The binder covered a patch of the Centruroides Simiate-like protein made of strands, the loops around them and one side of a helix. This surface mixed hydrophobic side chains with polar and charged ones. All structures and binding effects described here were inferred by computation, not observed.

Target sequence: MVDAVDFESVLRSKRILNDLPTVTERYFDGRYVKEIQGKLAEEYVLFHSNRICVITLAPMHPILTEKKTVTSVDFKIGEVSRLQNQVSGKWKRGGQQLKQHSQLCEIHCNDNSVYAVYSCVYGRLVEVNENLLEKPHLLTEKTWSEGYIAIVLPPLGSSDVQKNALK

Starting binder, a 70-residue minibinder: MKKYTLEELEEILKKLLEKMEKAAEKGNKAEVIKIYALISEITEENEDLMDDGYGLFAKIFRLYIKFADQ

Structure prediction before any mutation:
């Protein structure tokens, strides 16, 4: 059996976290997702106490461990685009409904590998990180800050239950 | 505990976002962080209103990570 790497131990051994606290360390509680329905995830869900969840890559994701170069991020899933989920100027309800296995995007790397990214939590899609369209390098250079993938809002009352169901 | 109506929450968060934007324009990192912490606390105490407030919080989050956490 391949031992799971302790996410927080890996972060502490890297200079990024040992030098300064990040947004993730100050206001978010992180949970690791290895697989979704038997498919590779290697994602980290960052739970804010106000219910907002931020989705990004976990440290053991092959993109990070194999030091791949991300060439593009594609938010179109079949005929649905996660980019068409914007809420403008108002406190309006909206957003695509997501299940844990809902795909958020595909990440394309310079070695022609392609990785699906999943929501890992059920809720409404608040947004995807549009900066990844023009700056895909943020995914690997600022994975747990400016390189986040998406923001999701679980239903009221479900955030703690979903968080506690994950590792 | 500061429990707000939706209208009160919208008003307060818009005002705090404006202050946060002005602090960011002046390069005042400490003030940006302070305002973000206050917003985080207010939204934590009013999580039931996040179904209507999540878009504004996402704007606030994006400003914070761009400015305070490189």
């Amino acid at each position: 059996m391949v031992d799971a790497v302790d996410f927080e131990s890996v972060l502490r051994s890297k200079r990024i976290l040992n030098d300064l606290p990040t947004v993730t360390e100050r206001y978010f509680d992180g949970r690791y997702v290895k697989e979704i329905q038997g498919k590779l995830a290697e994602e980290y869900v960052l739970f804010h106490s106000n219910r907002i969840c931020v989705i990004t890559l976990a440290p053991m994701h092959p993109i990070l461990t194999e030091k791949k170069t991300v060439t593009s991020v594609d938010f179109k899933i079949g005929e649905v685009s996660r980019l068409q989920n914007q809420v403008s100027g108002k406190w309006k309800r909206g957003g695509q409904q997501l299940k844990q296995h809902s795909q958020l995007c595909e990440i394309h790397c310079n070695d022609n590998s392609v990785y699906a990214v999943y929501s890992c939590v059920y809720g409404r899609l608040v947004e995807v990180n549009e900066n990844l369209l023009e700056k895909p390098h943020l995914l690997t250079e600022k994975t747990w800050s400016e390189g986040y993938i998406a923001i999701v809002l679980p239903p009221l009352g479900s955030s703690d239950v979903q968080k506690n169901a994950l590792k | 505990m500061k429990k707000y109506t939706l209208e009160e929450l919208e008003e307060i968060l818009k005002k705090l976002l404006e202050k946060m934007e002005k602090a960011a324009e002046k390069g005042n990192k400490a003030e940006v962080i302070k305002i973000y912490a206050l917003i985080s606390e207010i939204t934590e105490e009013n999580e039931d209103l996040m179904d209507d407030g999540y878009g504004l919080f996402a704007k606030i989050f994006r400003l914070y990570i761009k400015f305070a956490d490189q």

The binder met the target through its second and third helices. In the third, Phe57 lay against target His48 and Ile52, and Phe61 against target Phe28, Val54, Tyr148 and Ile151. Binder Asp51, Asp52 and Arg62 formed salt bridges with target Arg51, Arg93 and Glu127, respectively. Each round mutated the best design so far, initially the starting binder.

In round 1, the model suggested that Leu13Phe + Met50Gln left affinity far lower than before. Binder Leu13, in the first helix, had made no steady target contact, whereas Met50 had rested on target Asn50 and Ile52. A polar glutamine may have suited that isoleucine poorly, but the variant could not be placed reliably on the target.

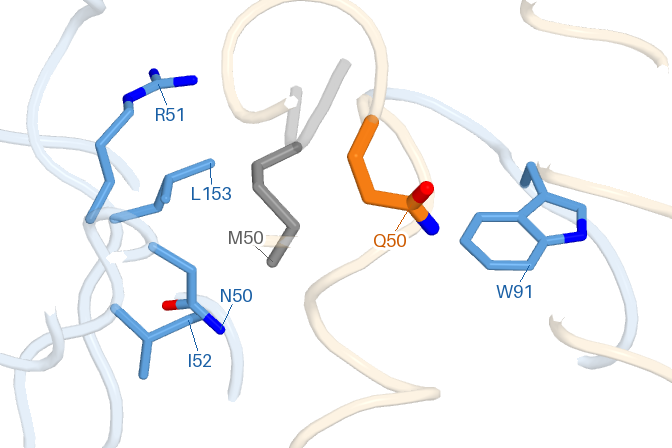
Met50Gln overlaid on the earlier pose near target Asn50 and Ile52, with the old side chain gray, the new one orange and target residues blue. Dashes in these pictures mark polar contacts in a single prediction; the description keeps to bonds found in a majority of the models.

Round 2 assessed Arg62Leu + Asp69Met, and the variant was predicted to underperform the starting binder by a wide margin. Leu62 reached target Tyr148 but could not keep arginine's salt bridge to target Glu127, a plausible cost. Met69, in the binder's tail, settled on target Ser145, and the pose shifted.

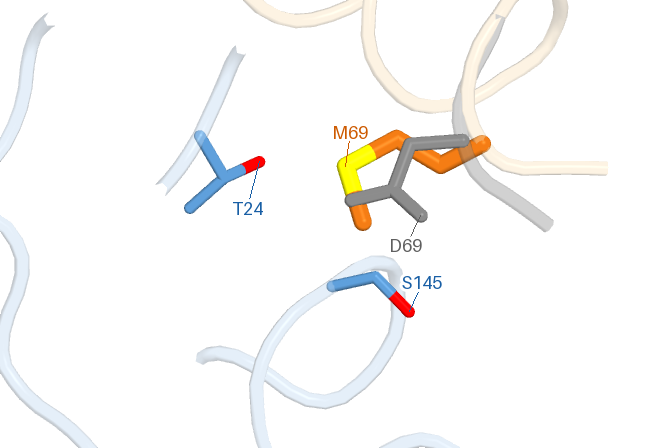
Asp69Met near target Thr24 and Ser145, with the old binder overlaid on the new pose.

With Ile33Thr + Thr43Val + Asp52Ala + Tyr64Ser in round 3, engagement was expected to be severely impaired. Val43 lacked the hydroxyl that had hydrogen-bonded to target Asn50, and Ala52 lost the salt bridge to target Arg93. In a shifted pose, Thr33 and Ser64 met target Leu20 and Val23, apparently too little compensation.

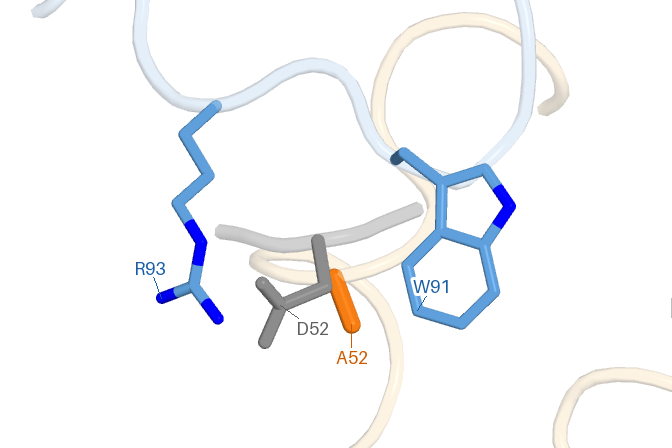
Asp52Ala beside target Trp91 and Arg93.

Benchmarked against the starting binder, round 4's Thr43Val + Glu44Asp + Ala58Asn + Lys66Arg variant ranked far lower for predicted binding. No dependable pose emerged. Binder Thr43 and Glu44 had hydrogen-bonded to target Asn50 and Ser49, while Ala58 and Lys66 had only grazed the target. Removing the hydroxyl or crowding position 58 could have contributed.

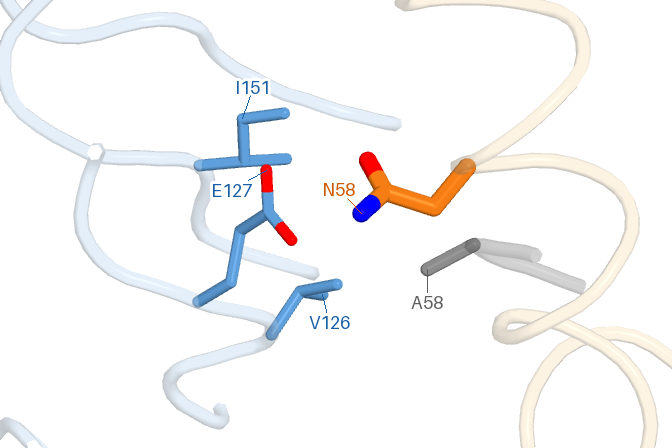
Ala58Asn beside target Val126, Glu127 and Ile151.

For Leu6Phe + Gly55Lys in round 5, the prediction was improved binding. Neither position touched the target steadily before or after, so contacts did not explain the gain. Replacing flexible glycine may have steadied the third helix. Both mutations were carried forward.

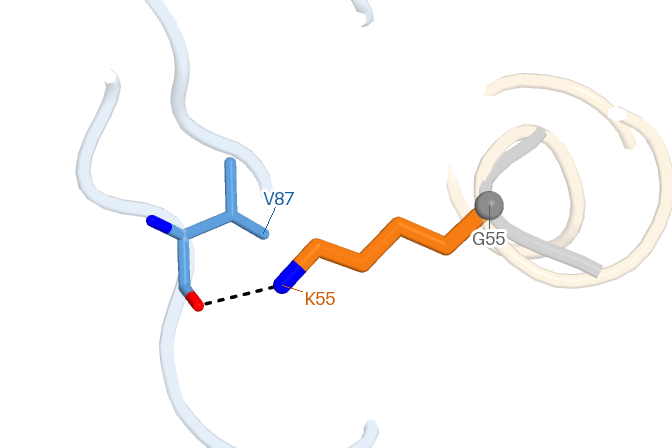
Gly55Lys near target Val87, with the old binder overlaid on the new pose.

In round 6, Ile33Glu + Glu44Thr raised modelled affinity above that of the round 5 design. Both lay in the second helix: Glu33 now brushed target Val23, and Thr44 retained the hydrogen bond to target Ser49. Farther away, binder Asp69 gained contact with target Lys142 and a hydrogen bond to the backbone of target Glu146. This variant became the best design so far.

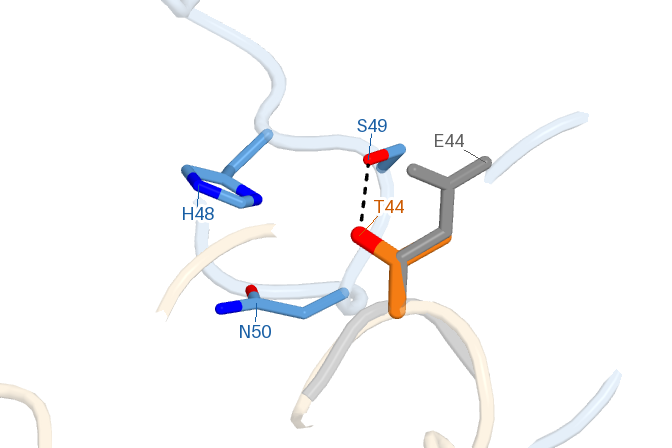
Glu44Thr near target His48, Ser49 and Asn50, with the old binder overlaid on the new pose.

Round 7 tested Ile12Tyr + Glu41Met + Asp48Leu + Phe57Met, which performed far below the best design so far in the model. Tyr12 and Met41 made no steady target contact, and Leu48 loosened the contact with target Leu156. Met57 no longer covered target His48 and scarcely reached target Ile52, suggesting that a ring filled this space better.

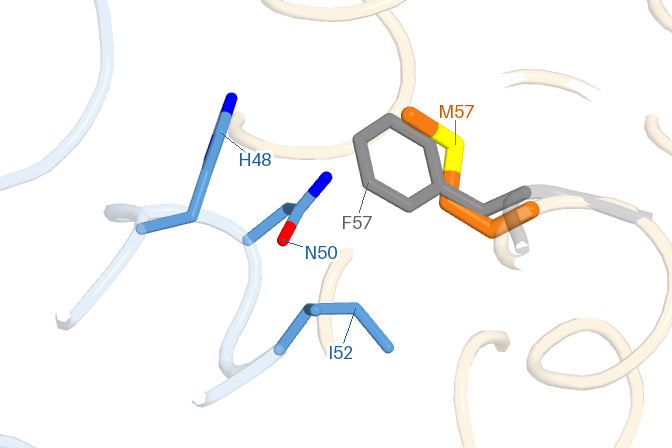
Phe57Met beside target His48, Asn50 and Ile52.

On taking Glu33Thr + Glu47Asp + Ile65Phe + Ala68Val in round 8, the binder was predicted to engage less well. The shorter Asp47 lost target Leu156. Bulky Phe65 exchanged target Glu146 and Tyr148 for Phe28 and Trp144, and binder Asp69 lost its hold on target Glu146. Positions 33 and 68 remained peripheral.

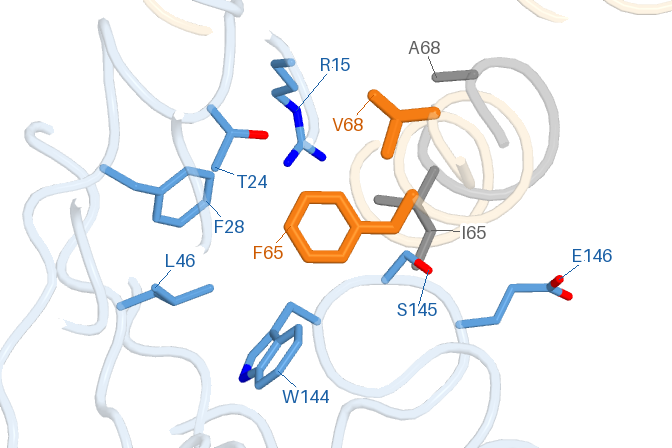
Ile65Phe + Ala68Val near target Phe28, Trp144, Ser145 and Glu146.

Round 9's Glu47Ile + Met50Leu + Phe57Leu + Ala58Gln variant ranked far below the best design so far for computed binding. Ile47 kept its predecessor's contacts, and Gln58 added a hydrogen bond to target Glu127. However, Leu50 lost target Ile52, and Leu57 only skimmed it. Uncovering this hydrophobic side chain may have outweighed the new polar contacts.

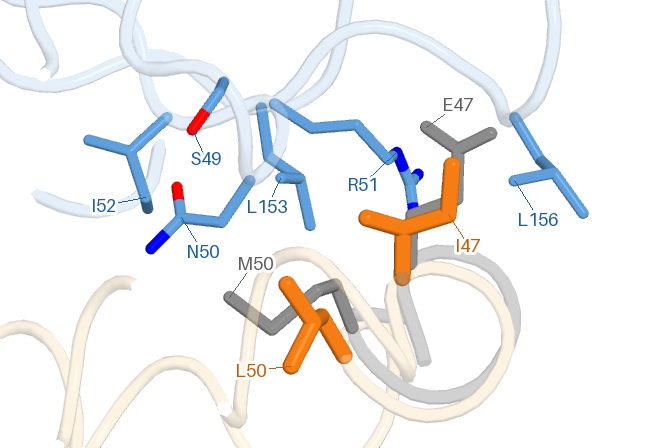
Glu47Ile + Met50Leu beside target Asn50, Arg51, Ile52 and Leu156.

The forecast for Glu33Met + Met50Phe + Ala58Asp + Phe61Gln in round 10 was much poorer binding. The pose was too uncertain to read contacts from. Chemically, Gln61 put an amide where a ring had met a hydrophobic patch, and Asp58 put negative charge near target Glu127. Neither effect could be separated from the changes at 33 and 50.

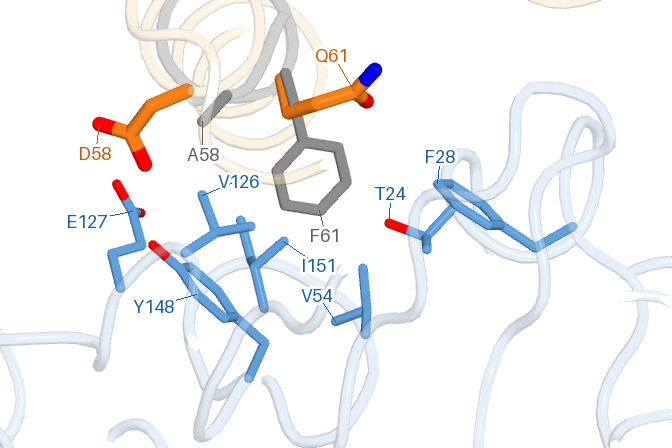
Phe61Gln + Ala58Asp overlaid on the earlier pose near target Phe28, Val54, Glu127 and Tyr148.

In round 11, the model suggested that Glu11Lys + Leu38Lys + Glu41Lys + Thr44Glu left affinity about where it was. None of the new lysines contacted the target steadily, and Glu44 hydrogen-bonded to target Ser49 as threonine had. Either polar residue seemed to serve there. The round 6 design was retained.

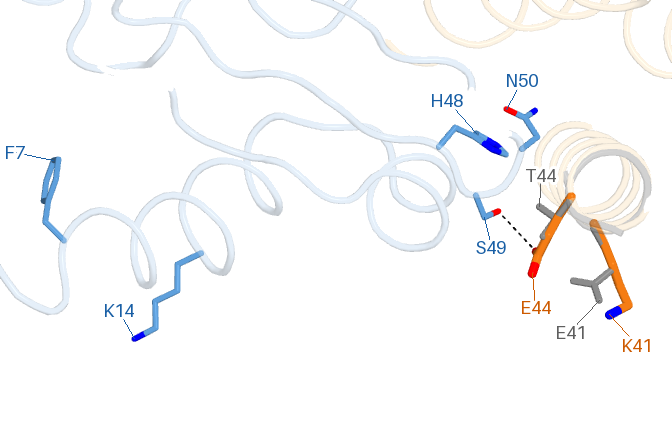
Thr44Glu + Glu41Lys near target Lys14, His48 and Ser49.

Round 12 assessed Glu33Met + Ile65Tyr, which was predicted to underperform the best design so far. Met33 stayed marginal, and Tyr65 kept isoleucine's partners, target Ser145, Glu146 and Tyr148. Yet binder Asp69 lost target Lys142 and its hydrogen bond to target Glu146. As in round 8, a ring at 65 may have displaced the tail, although position 33 changed both times.

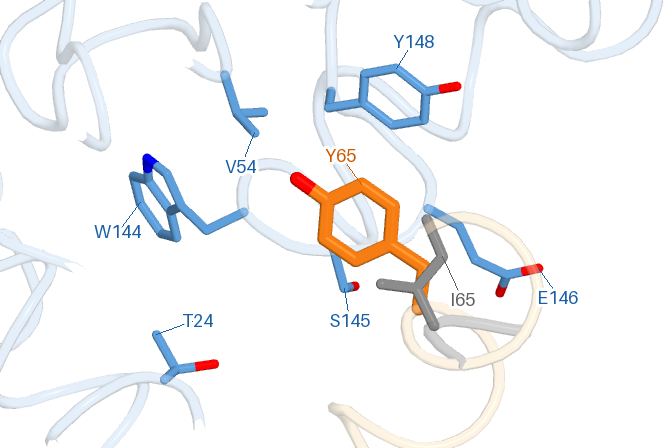
Ile65Tyr beside target Ser145, Glu146 and Tyr148.

With Glu33Ala + Tyr36Met + Phe57Ile + Asp69Ala in round 13, engagement was expected to weaken sharply. Ala33 remained peripheral, but Met36 lost target Tyr27, Ile57 lost target His48, and Ala69 gave up the hydrogen bonds to target Ser145 and Glu146. Binder Phe61 also slipped off target Val54 and Tyr148, so the damage appeared widespread.

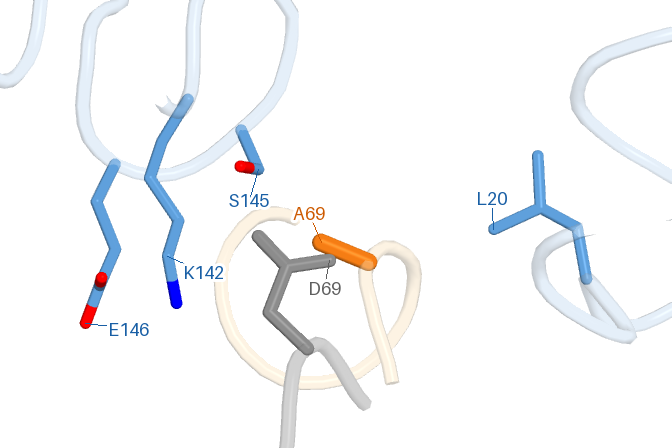
Asp69Ala near target Lys142, Ser145 and Glu146.

Against the best design so far, round 14's Lys34Ile + Arg62Ile variant ranked lower for predicted binding. Ile34 found target Val10, but Ile62 could not pair with target Glu127, and binder Phe61 left target Tyr148 as the pose moved. Together with round 2, this pointed to a preference for positive charge at 62.

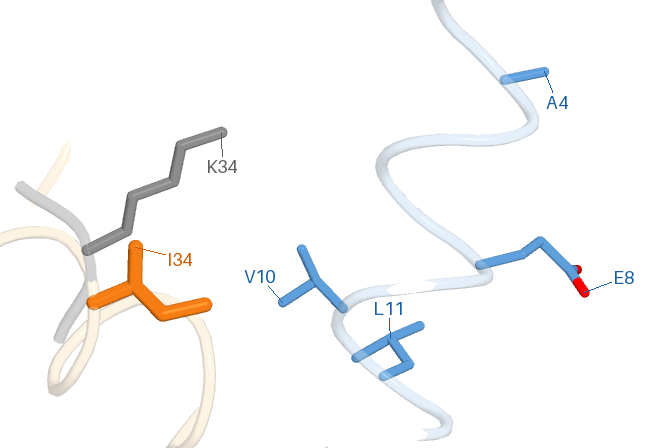
Lys34Ile near target Val10 and Leu11.

For Tyr36Phe + Tyr54Ser + Phe57Trp + Ala68Met in round 15, the computed result was improved binding. Phe36 stayed on target Tyr27, and Met68 brushed target Val23. The larger Trp57 added target Phe28 to its contacts with target His48 and Ile52. Ser54 gave up tyrosine's hydrogen bonds to the target backbone but formed one with target Arg124. In the shifted pose, binder Met50 reached target Leu153 and binder Lys55 paired with target Glu127. Shrinking one side chain while enlarging its neighbor may have seated the helix better. All four mutations were carried forward.

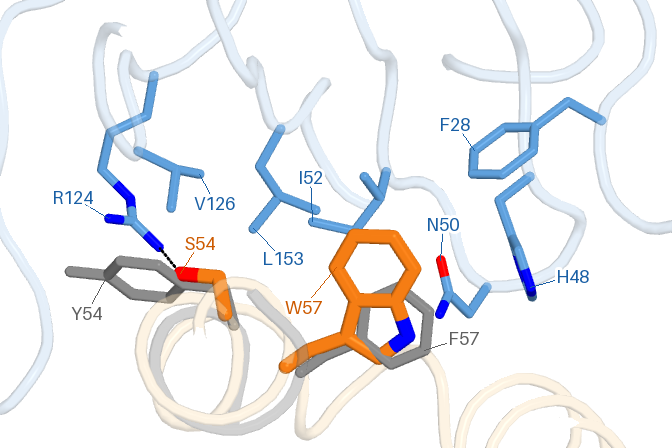
Tyr54Ser + Phe57Trp beside target Phe28, His48, Ile52, Arg124 and Val126.

In round 16, Glu10Met + Met50Phe + Asp52Val + Arg62Lys left modelled affinity far below that of the round 15 design. Lys62 preserved the salt bridge to target Glu127, but Met10 and Val52 lost those to target Lys92 and Arg93, plausibly a heavy cost. Phe50 missed target Leu153, and binder Glu33 let go of target Arg26 and Tyr27.

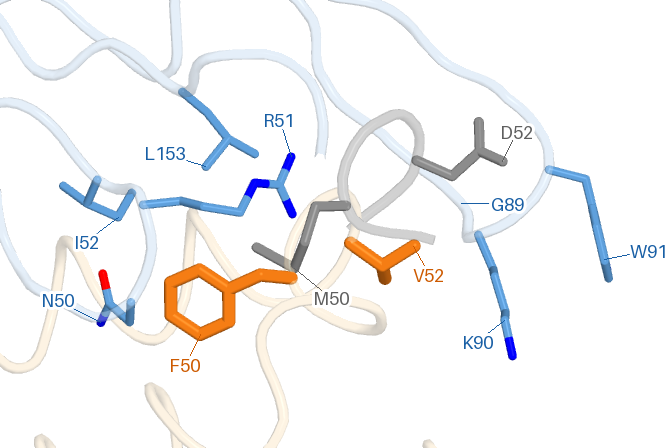
Met50Phe + Asp52Val near target Asn50, Ile52, Trp91 and Leu153.

Round 17 tested Phe6Leu + Asp52Glu, which was predicted to perform like the best design so far. Both new residues touched target Trp91, and Glu52 kept the salt bridge to target Arg93. Charge therefore seemed to matter more than length at 52. The mutations were not kept.

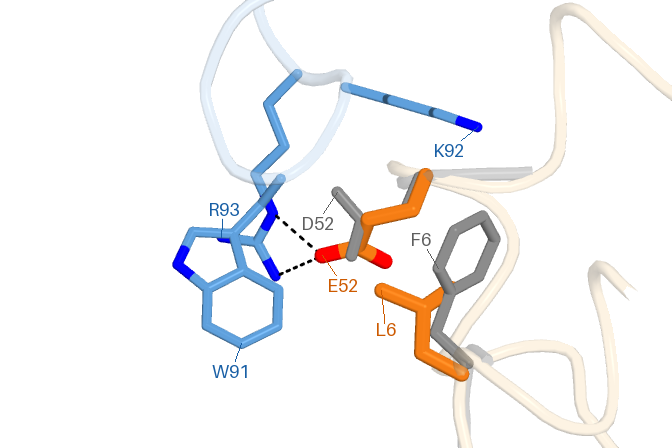
Asp52Glu + Phe6Leu beside target Trp91, Lys92 and Arg93.

With Glu33Met + Asp51Asn + Phe61Ser + Asp69Ser in round 18, engagement was expected to be greatly impaired. Ser69 still hydrogen-bonded to target Ser145, but Met33 and Asn51 lost salt bridges to target Arg26 and Arg51, and the pose shifted. Ser61 lost every steady contact the ring had made, probably leaving the hydrophobic patch poorly filled.

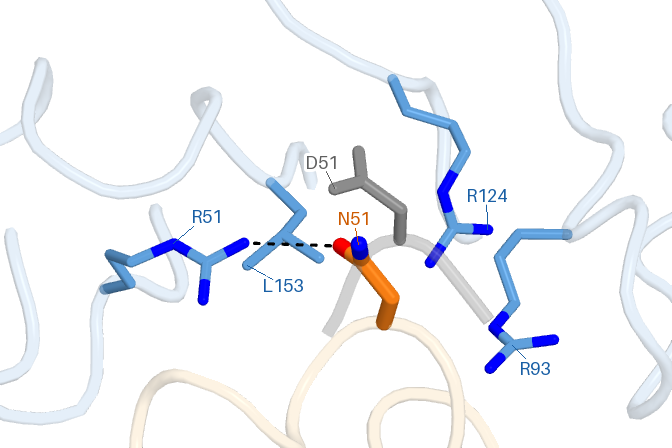
Asp51Asn among target Arg51, Arg93, Arg124 and Leu153.

Round 19's Glu11Ala + Ile42Leu variant ranked about level with the best design so far for predicted binding. Neither position contacted the target steadily. The salt bridge between binder Lys55 and target Glu127 disappeared, suggesting that it was dispensable. Neither mutation was kept.

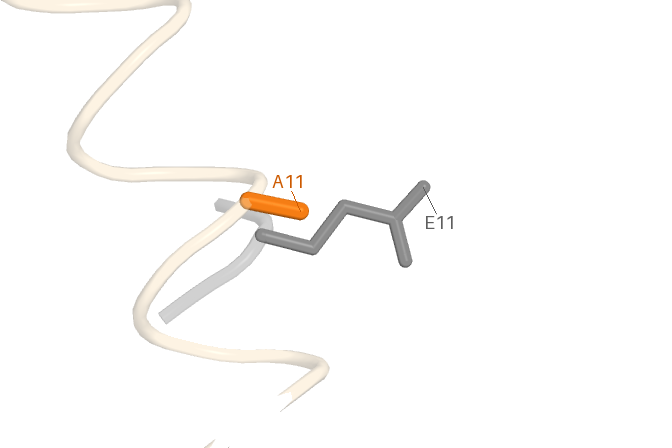
Glu11Ala, with no target residue close enough to be drawn.

The round 15 design was the best overall, with a confidently modelled interface and far better predicted binding than the start. It carried Leu6Phe + Ile33Glu + Tyr36Phe + Glu44Thr + Tyr54Ser + Gly55Lys + Phe57Trp + Ala68Met.

Final binder: MKKYTFEELEEILKKLLEKMEKAAEKGNKAEVEKIFALISEITTENEDLMDDGSKLWAKIFRLYIKFMDQ

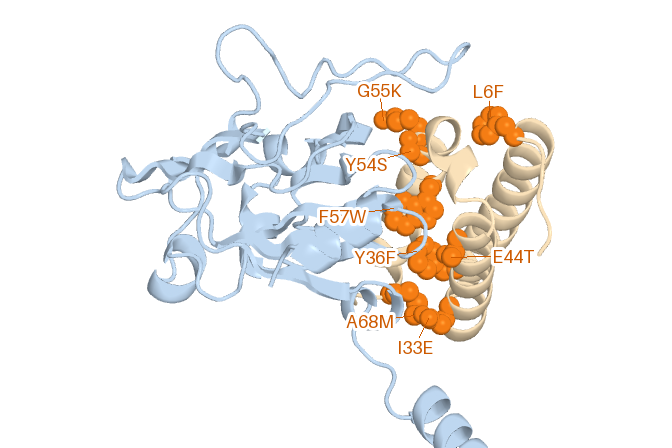
The final complex, with the target pale blue, the binder pale orange and side chains that differ from the start as orange spheres.

Because mutations always came in groups, the preferences at single positions remained inferences. The predictions favored a hydrophobic center on the binder's third helix: methionine at 50 and a large aromatic at 57 over target Ile52, phenylalanine at 61 against target Phe28, Val54, Tyr148 and Ile151, and isoleucine at 65. On the second helix, they favored a ring at 36 against target Tyr27 and hydrogen-bonding side chains at 43 and 44 for target Asn50 and Ser49.

Around this center, they favored complementary charges: acids at binder positions 10, 33, 51 and 52 facing target Lys92, Arg26, Arg51 and Arg93, and a base at 62 facing target Glu127. Small residues suited 54 and 58, and aspartate suited 69 beside target Ser145. The changes to avoid, by these predictions, were aliphatic side chains at 57, polar ones at 61, rings at 65 and neutral replacements at 52 or 62.